Replacement notebook: a minibinder against a bacterial Peptidase S24 protein

Target, Peptidase S24 from Bacteria: MANVDNTFKAPYFSGGVSAGFPSPAEDHIHTKLDLNELLITHPSATYYVRVVGDSMLEAGIVSGDLLIVDRSIEVKNNSIVVAYVDGEFTVKRFQKIFNKVYLKPENKQYKSIEIKKDMDFEVFGVVVHAIHHFI

Starting binder: EEELFEKLSELLQEIMEAFLKYLYKNMKLSKEERREIRQYMFNLAHEFMFKVFGKGPFLMIIKI

In silico complex, binder last:
């Protein structure tokens, strides 16, 4: 019943690492990790999104990041979402306050957008991960 | 190849957005009909890229 598994698996540290003091590496390697299994729960409902811009900087999303977006997840208050608004896709924090919906940037230089009834609005999917490259 | 995958994803997104813009401008469609067509087209693009390259998901580039 086992299929041949061609996916790459790598060890990862399962314990914490203190920034001030080194830890023995042996104590931290407990399992192997397949990033596809970790990051992608619903492959048929998952989109990759590369972002350009800084309107979500305070949420830890920087220009050039790769987002994992899952369209099967129900949006909740304060979810970070990919949304379509009047002809444009964007990434913002979804906020529902009473019966009003806002798309909030995570950057004080930008203003929230109230979603009004005459707008063509859709939440396309929920951002579940952001992958940031340092090199 | 990964570079080809990324460039074709960008091109496909640009084509779909232009097509939808033209469609919405030239057909009388409710907001619900627009959403359904948009979802259908992006689902087809996702399936196409998977069939051609053996990988999903479809890559989108979003200016934020």

Every structure and every effect on binding below was computed, by scoring the interfaces of predicted complexes; nothing was measured.

Step 1. The single replacement was H46M, in the binder's second helix. H46 made only slight contact with the target's P43, S44, T46 and Y47. Here's what H46M was predicted to do to this binder: it raised affinity, and M46 was carried forward. The new side chain lay against the target's A45, Y47 and R71. A likely reason is that flexible, nonpolar methionine covered this patch better than histidine. The binder's K31 and F42 each lost a hydrogen bond in the same model, so the gain did not come from adding polar contacts.

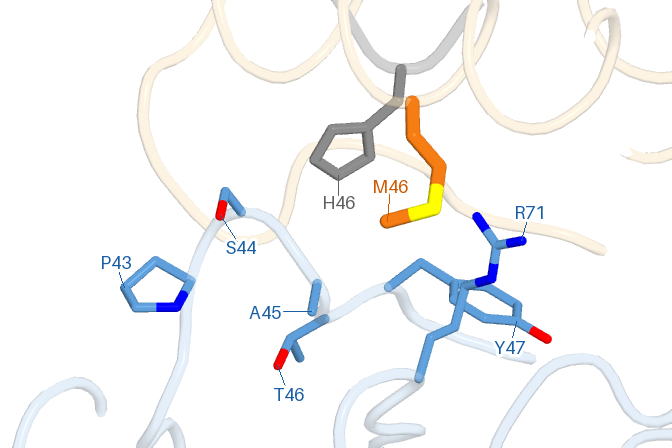
H46M in close-up, with the old side chain gray, the new one orange, and target residues including A45, Y47 and R71 blue. Dashes in these pictures mark polar contacts in a single prediction; the text follows the consensus of the predictions, so the two can differ.

Step 2. Three replacements were made together: G56P and P57V in the loop before the binder's strand, and M60L in the strand itself. G56 had no lasting contact and P57 only grazed the target's T46. M60 sat against the target's Y47 and F89, while its backbone paired with Y48 and R50. In this binder, G56P + P57V + M60L was predicted to boost binding, and all three were kept. P56 now touched the target's P43, and its backbone hydrogen-bonded to Y48. V57 made only a light touch on Y48, and L60 kept Y47 and the backbone pairing but lost F89. The extra loop contact may have helped, though the three effects cannot be separated.

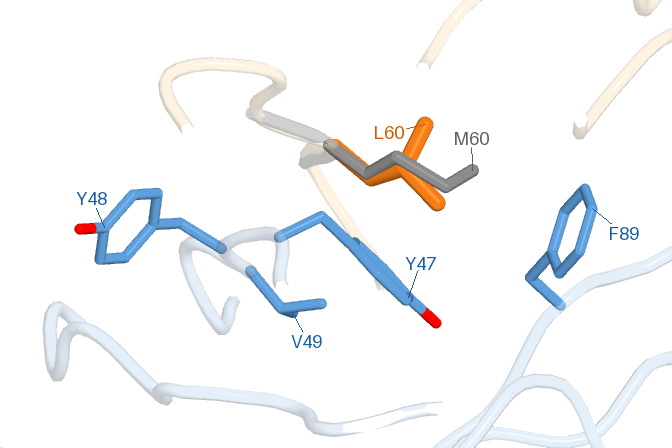
M60L in close-up, with the target's Y47, Y48, V49 and F89.

Step 3. The replacements were N43Q, L59V and I64S. N43, in the second helix, hydrogen-bonded to the target's R71. L59, in the strand, lay against Y48, V49 and R50. I64, at the binder's C-terminal end, nestled among V51, G53, M56 and V91, with its backbone paired to V52. N43Q + L59V + I64S on the target: probable impairment, and a large one by prediction, so the parent sequence stood. Q43 kept the bond to R71, while V59 kept only Y48. S64 gained hydrogen bonds to S55 and to the backbone of V52, but lost its nonpolar contacts. Serine is probably too small and polar to fill that greasy site, although the step did not test it alone.

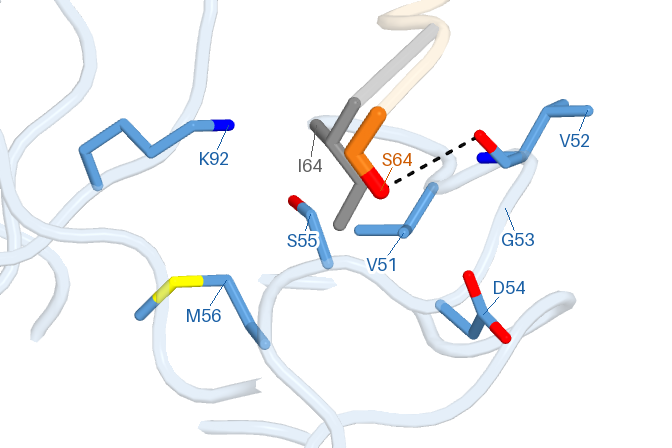
I64S in close-up, with target residues including V51, V52, S55 and M56.

Step 4. The replacements were K28N, in the loop between the helices, and L59I and I61F, in the strand. K28 had no lasting contact with the target. L59 lay against Y48, V49 and R50, and I61 only brushed R50 and V52. Here's what K28N + L59I + I61F was expected to do to this binder: it raised affinity, and the three joined the parent sequence. N28 still touched nothing, and I59 kept only Y48. F61 settled against the target's R50, plausibly because its larger aromatic side chain offered more surface. The binder's R38 lost its salt bridge with D120 in this model, so the gain came despite a weaker charge contact.

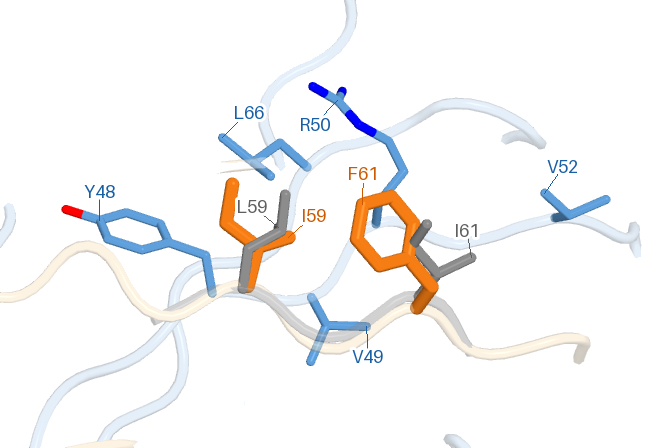
L59I and I61F in close-up, with target residues including Y48, V49, R50 and V52.

Step 5. The replacements were M16P, F61Y and I64F. M16, in the first helix, touched the target's F89; F61 covered R50; I64 filled the site formed by V51, G53, M56 and V91. In this binder, M16P + F61Y + I64F was predicted to reduce binding severely, and none was kept. The model could not place the altered binder with confidence, so no new contacts can be read. Proline tends to break helices, which makes M16P a plausible contributor, but the larger F64 and the more polar Y61 were never separated from it.

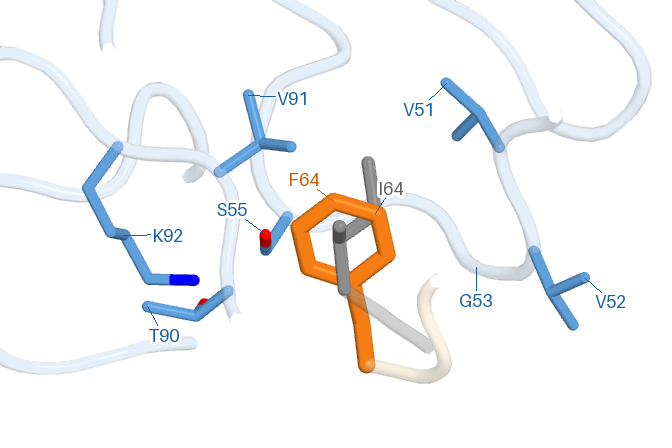
I64F in close-up, with target residues including V51, V52, G53 and V91.

Step 6. The replacements were E17L and L23A, in the first helix, and I37L, in the second. E17 came only lightly against the target's F89, and neither L23 nor I37 had a lasting contact. E17L + L23A + I37L on the target: probable improvement by the model's reckoning, and all three were carried forward. L17 now rested firmly on F89, while A23 and L37 remained away from the target. Nonpolar leucine should suit an aromatic neighbour better than charged glutamate, which may explain part of the gain. The binder's R38 also regained its salt bridge with D120.

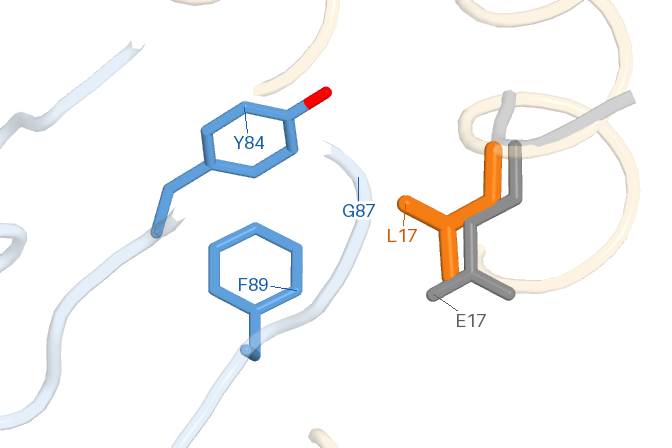
E17L in close-up, with the target's Y84, G87 and F89.

Step 7. The replacements were E1N, at the binder's start, F5I, in the first helix, and E47D, in the second. None of the three old residues held a lasting contact with the target. Here's what E1N + F5I + E47D was predicted to do to this binder: it raised affinity, and the three entered the parent sequence. The new residues made no lasting contacts either, and no others changed. The contacts therefore leave this gain unexplained.

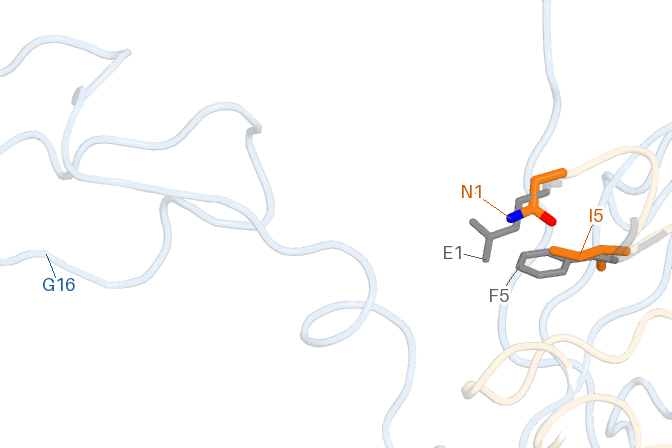
F5I and E1N in close-up, with the target's G16.

Step 8. The replacements were K31L and Q39E, in the second helix, and L60S, in the strand. K31 hydrogen-bonded to the backbone of the target's K117 and M119. Q39 hydrogen-bonded to R71 and E122, and L60 lay against Y47 and F89. In this binder, K31L + Q39E + L60S was predicted to reduce binding by a large margin, and the parent sequence stood. L31 touched D120 but could not replace the lysine's hydrogen bonds. E39 placed a negative charge beside E122, and S60 kept its backbone pairing but lost F89. Unfavorable charge and lost nonpolar surface probably both counted, in shares that cannot be assigned.

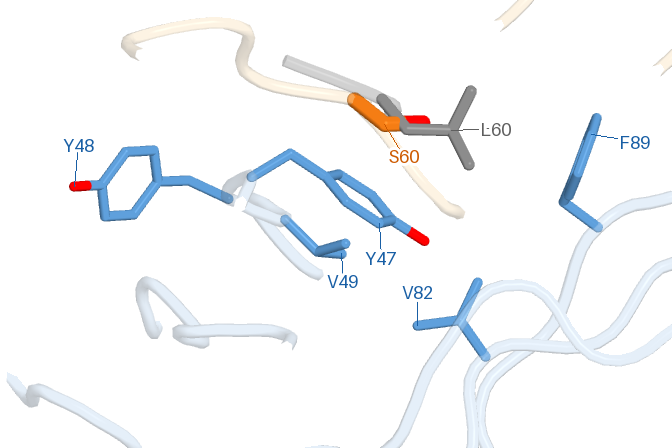
L60S in close-up, with target residues including Y47, Y48 and F89.

Step 9. The replacements were M46S, L60D and I64N. M46 lay against the target's R71, L60 against Y47 and F89, and I64 among V51, G53, M56 and V91. M46S + L60D + I64N on the target: probable impairment, again predicted to be large, and nothing was kept. The model gave no dependable placement, so the new contacts are unknown. All three put polar or charged groups where nonpolar ones had been, and that shared change is the likeliest reason.

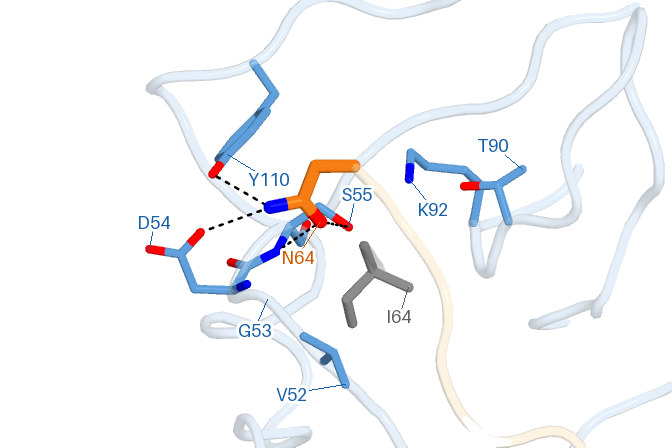
I64N in close-up, with target residues including V52, G53, S55 and Y110.

Step 10. The replacements were Y24H, in the first helix, and I59L and I64V, in and just after the strand. Y24 lightly met the target's Y84 and D120, I59 touched Y48, and I64 filled its usual site. Here's what Y24H + I59L + I64V was expected to do to this binder: it left affinity essentially unchanged, so the parent sequence was retained. H24 only grazed D120. L59 reached Y48, V49 and R50, while V64 kept V51, G53, V91 and its backbone pairing but lost M56. The swaps at 59 and 64 stayed nonpolar, which fits the small net effect.

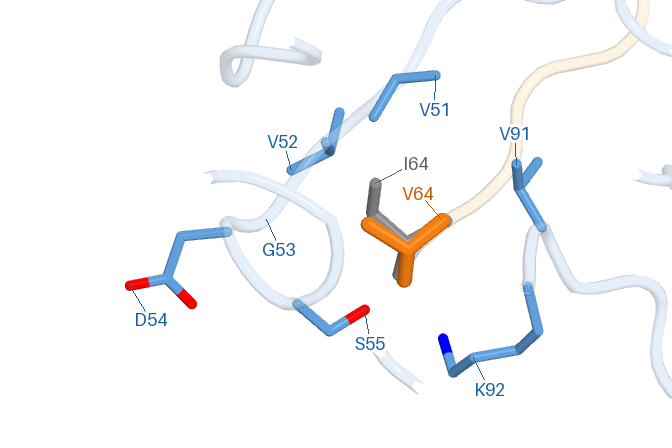
I64V in close-up, with target residues including V51, V52, G53 and V91.

Step 11. The replacements were R35L and M46Q, in the second helix, and P56I, in the loop. R35 scarcely met the target's E122, M46 lay against R71, and P56 touched P43. In this binder, R35L + M46Q + P56I was predicted to reduce binding, and the parent sequence stood. L35 still made only a glancing contact. Q46 hydrogen-bonded to R71 and to the backbone of T46, and I56 reached I40, P43, T46 and Y48. These contacts look richer than before, so they do not explain the loss.

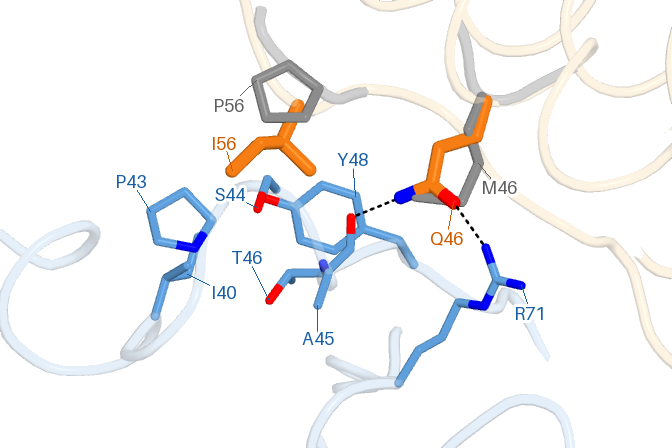
M46Q and P56I in close-up, with target residues including P43, T46, Y48 and R71.

Step 12. The single replacement was R34Q, in the second helix. R34 lay against the target's D120 and formed a salt bridge with it. R34Q on the target: probable wash by prediction, and R34 stayed. Q34 made only a faint contact with D120. The binder's R38 still bridged to D120, which may be why losing one positive charge mattered so little.

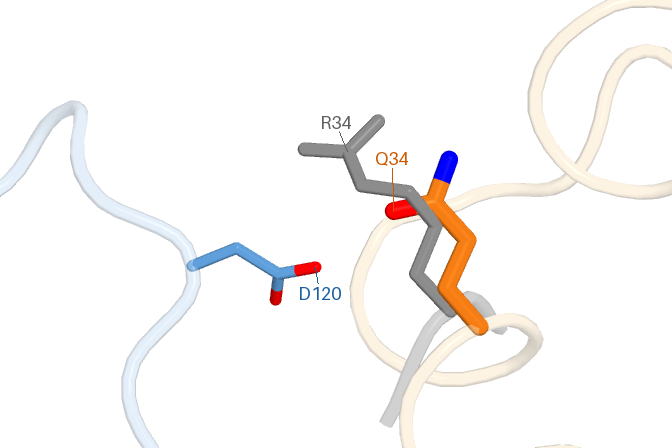
R34Q in close-up, with the target's D120.

Step 13. The single replacement was K63M, near the end of the strand. K63 only skimmed the target's V52 and F89. Here's what K63M was predicted to do to this binder: it kept affinity about unchanged, and K63 stayed. M63 lay more firmly against V52, as a nonpolar side chain might, but that contact brought no clear benefit.

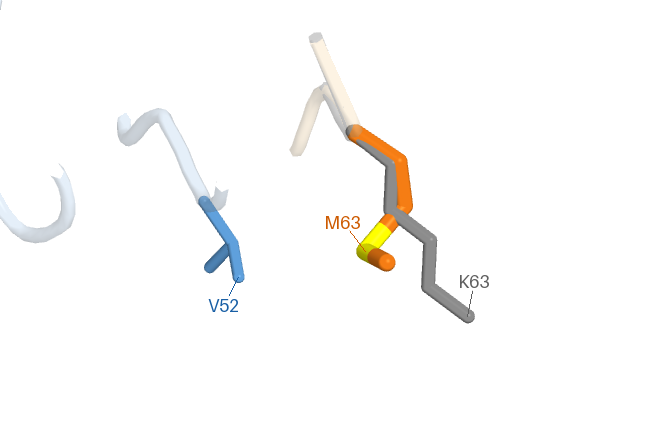
K63M in close-up, with the target's V52.

Step 14. The replacements were F42V, in the second helix, and L60A and I64H. F42 touched the target's Y47, R71, F89 and F124; L60 lay against Y47 and F89; I64 filled the V51, G53, M56 and V91 site. In this binder, F42V + L60A + I64H was predicted to reduce binding drastically, and none was kept. V42 retained only F89 and F124, and A60 just grazed R50. H64 met only Y110, lightly, and the backbone pairing at 60 and 64 was gone. Loss of nonpolar bulk at several points is a reasonable explanation, without singling one out.

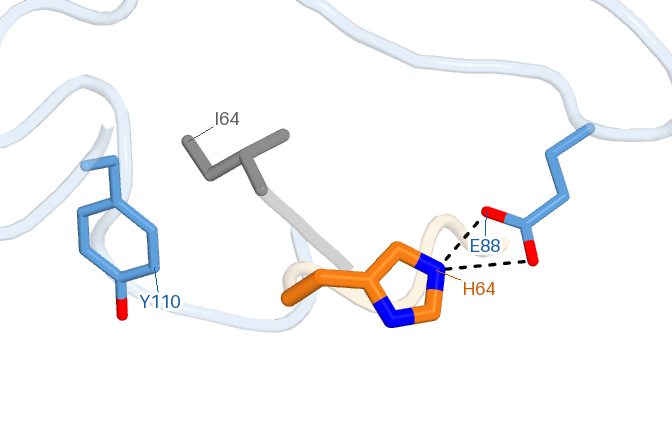
I64H in close-up, with the old binder laid onto the new pose and the target's E88 and Y110.

Step 15. The replacements were R35K and R38H, in the second helix, and K63L, in the strand. R35 scarcely met the target's E122. R38 lay against Y84 and bridged to D120 and E122, and K63 skimmed V52 and F89. R35K + R38H + K63L on the target: probable impairment, predicted to be large, so the parent sequence stood. K35 remained a marginal contact, and L63 gained V52. H38 kept Y84 and a hydrogen bond to E122 but lost both salt bridges. Histidine carries less positive charge than arginine at neutral pH, a likely though unisolated cause.

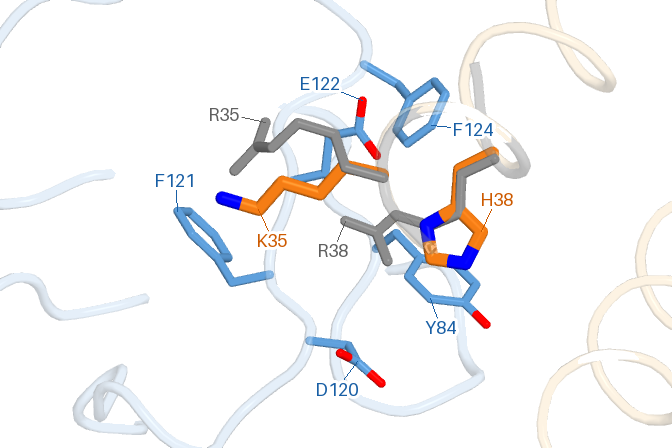
R38H and R35K in close-up, with target residues including Y84, D120 and E122.

Step 16. The replacements were E6D, in the first helix, and Q39E and F42H, in the second. E6 formed a salt bridge with the target's R50. Q39 hydrogen-bonded to R71 and E122, and F42 touched Y47, R71, F89 and F124. Here's what E6D + Q39E + F42H was predicted to do to this binder: it lowered affinity greatly, and none was kept. D6, with its shorter side chain, barely reached R50. E39 bridged to R71 but sat near the like charge of E122, and H42 kept only Y47 and F124. Poorer charge placement and less nonpolar contact probably combined.

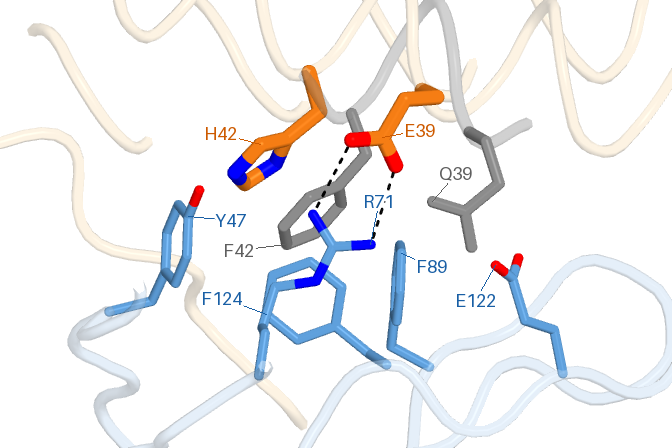
F42H and Q39E in close-up, with target residues including Y47, R71, F89 and E122.

The best design overall was the parent sequence reached at step 7, predicted to bind far better than the starting binder.

Final binder: NEELIEKLSELLQEIMLAFLKYAYKNMNLSKEERRELRQYMFNLAMDFMFKVFGKPVFILFIKI

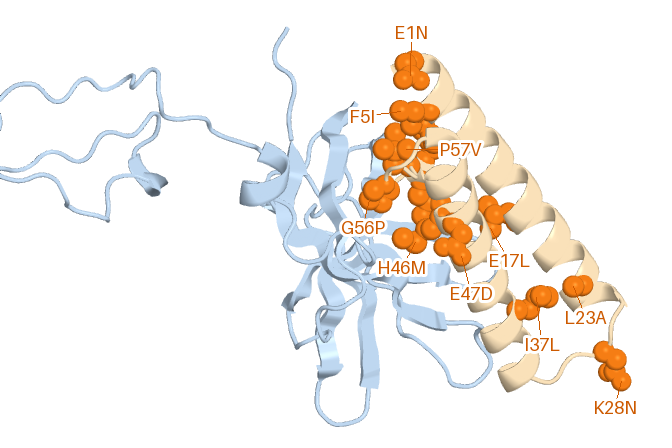
The whole final complex, with the target pale blue, the binder pale orange, and side chains that differ from the start shown as orange spheres.

What this target wants from a binder, as far as the predictions go, is a nonpolar strand edge beside a helix that manages charge. At binder position 64, the predictions favor a medium-sized nonpolar side chain: isoleucine served throughout and valine was tolerated, while serine, asparagine, histidine and phenylalanine appeared only in groups that lost heavily. Position 60 favors leucine against the target's Y47 and F89; serine, aspartate and alanine all came with large losses. Position 59 seems to accept leucine or isoleucine, and phenylalanine at 61 suits R50, though neither was tested alone.

On the helices, phenylalanine at 42 and leucine at 17 fit the aromatic F89, with F42 also meeting Y47 and F124. Methionine at 46 has the clearest support, since it replaced histidine alone. R38 appears worth keeping opposite D120 and E122, and K31 for its hydrogen bonds to the target's backbone, but both were tested only in groups. R34 looks dispensable while R38 remains.

The predictions advise against glutamate at 39, near E122, against polar side chains at 60 and 64, and against proline at 16 within the first helix. Each of these warnings rests on grouped replacements, so single changes would be needed to confirm them. New contacts alone are a poor guide: M63 gained one without benefit, and the group containing Q46 and I56 gained several and still fell behind.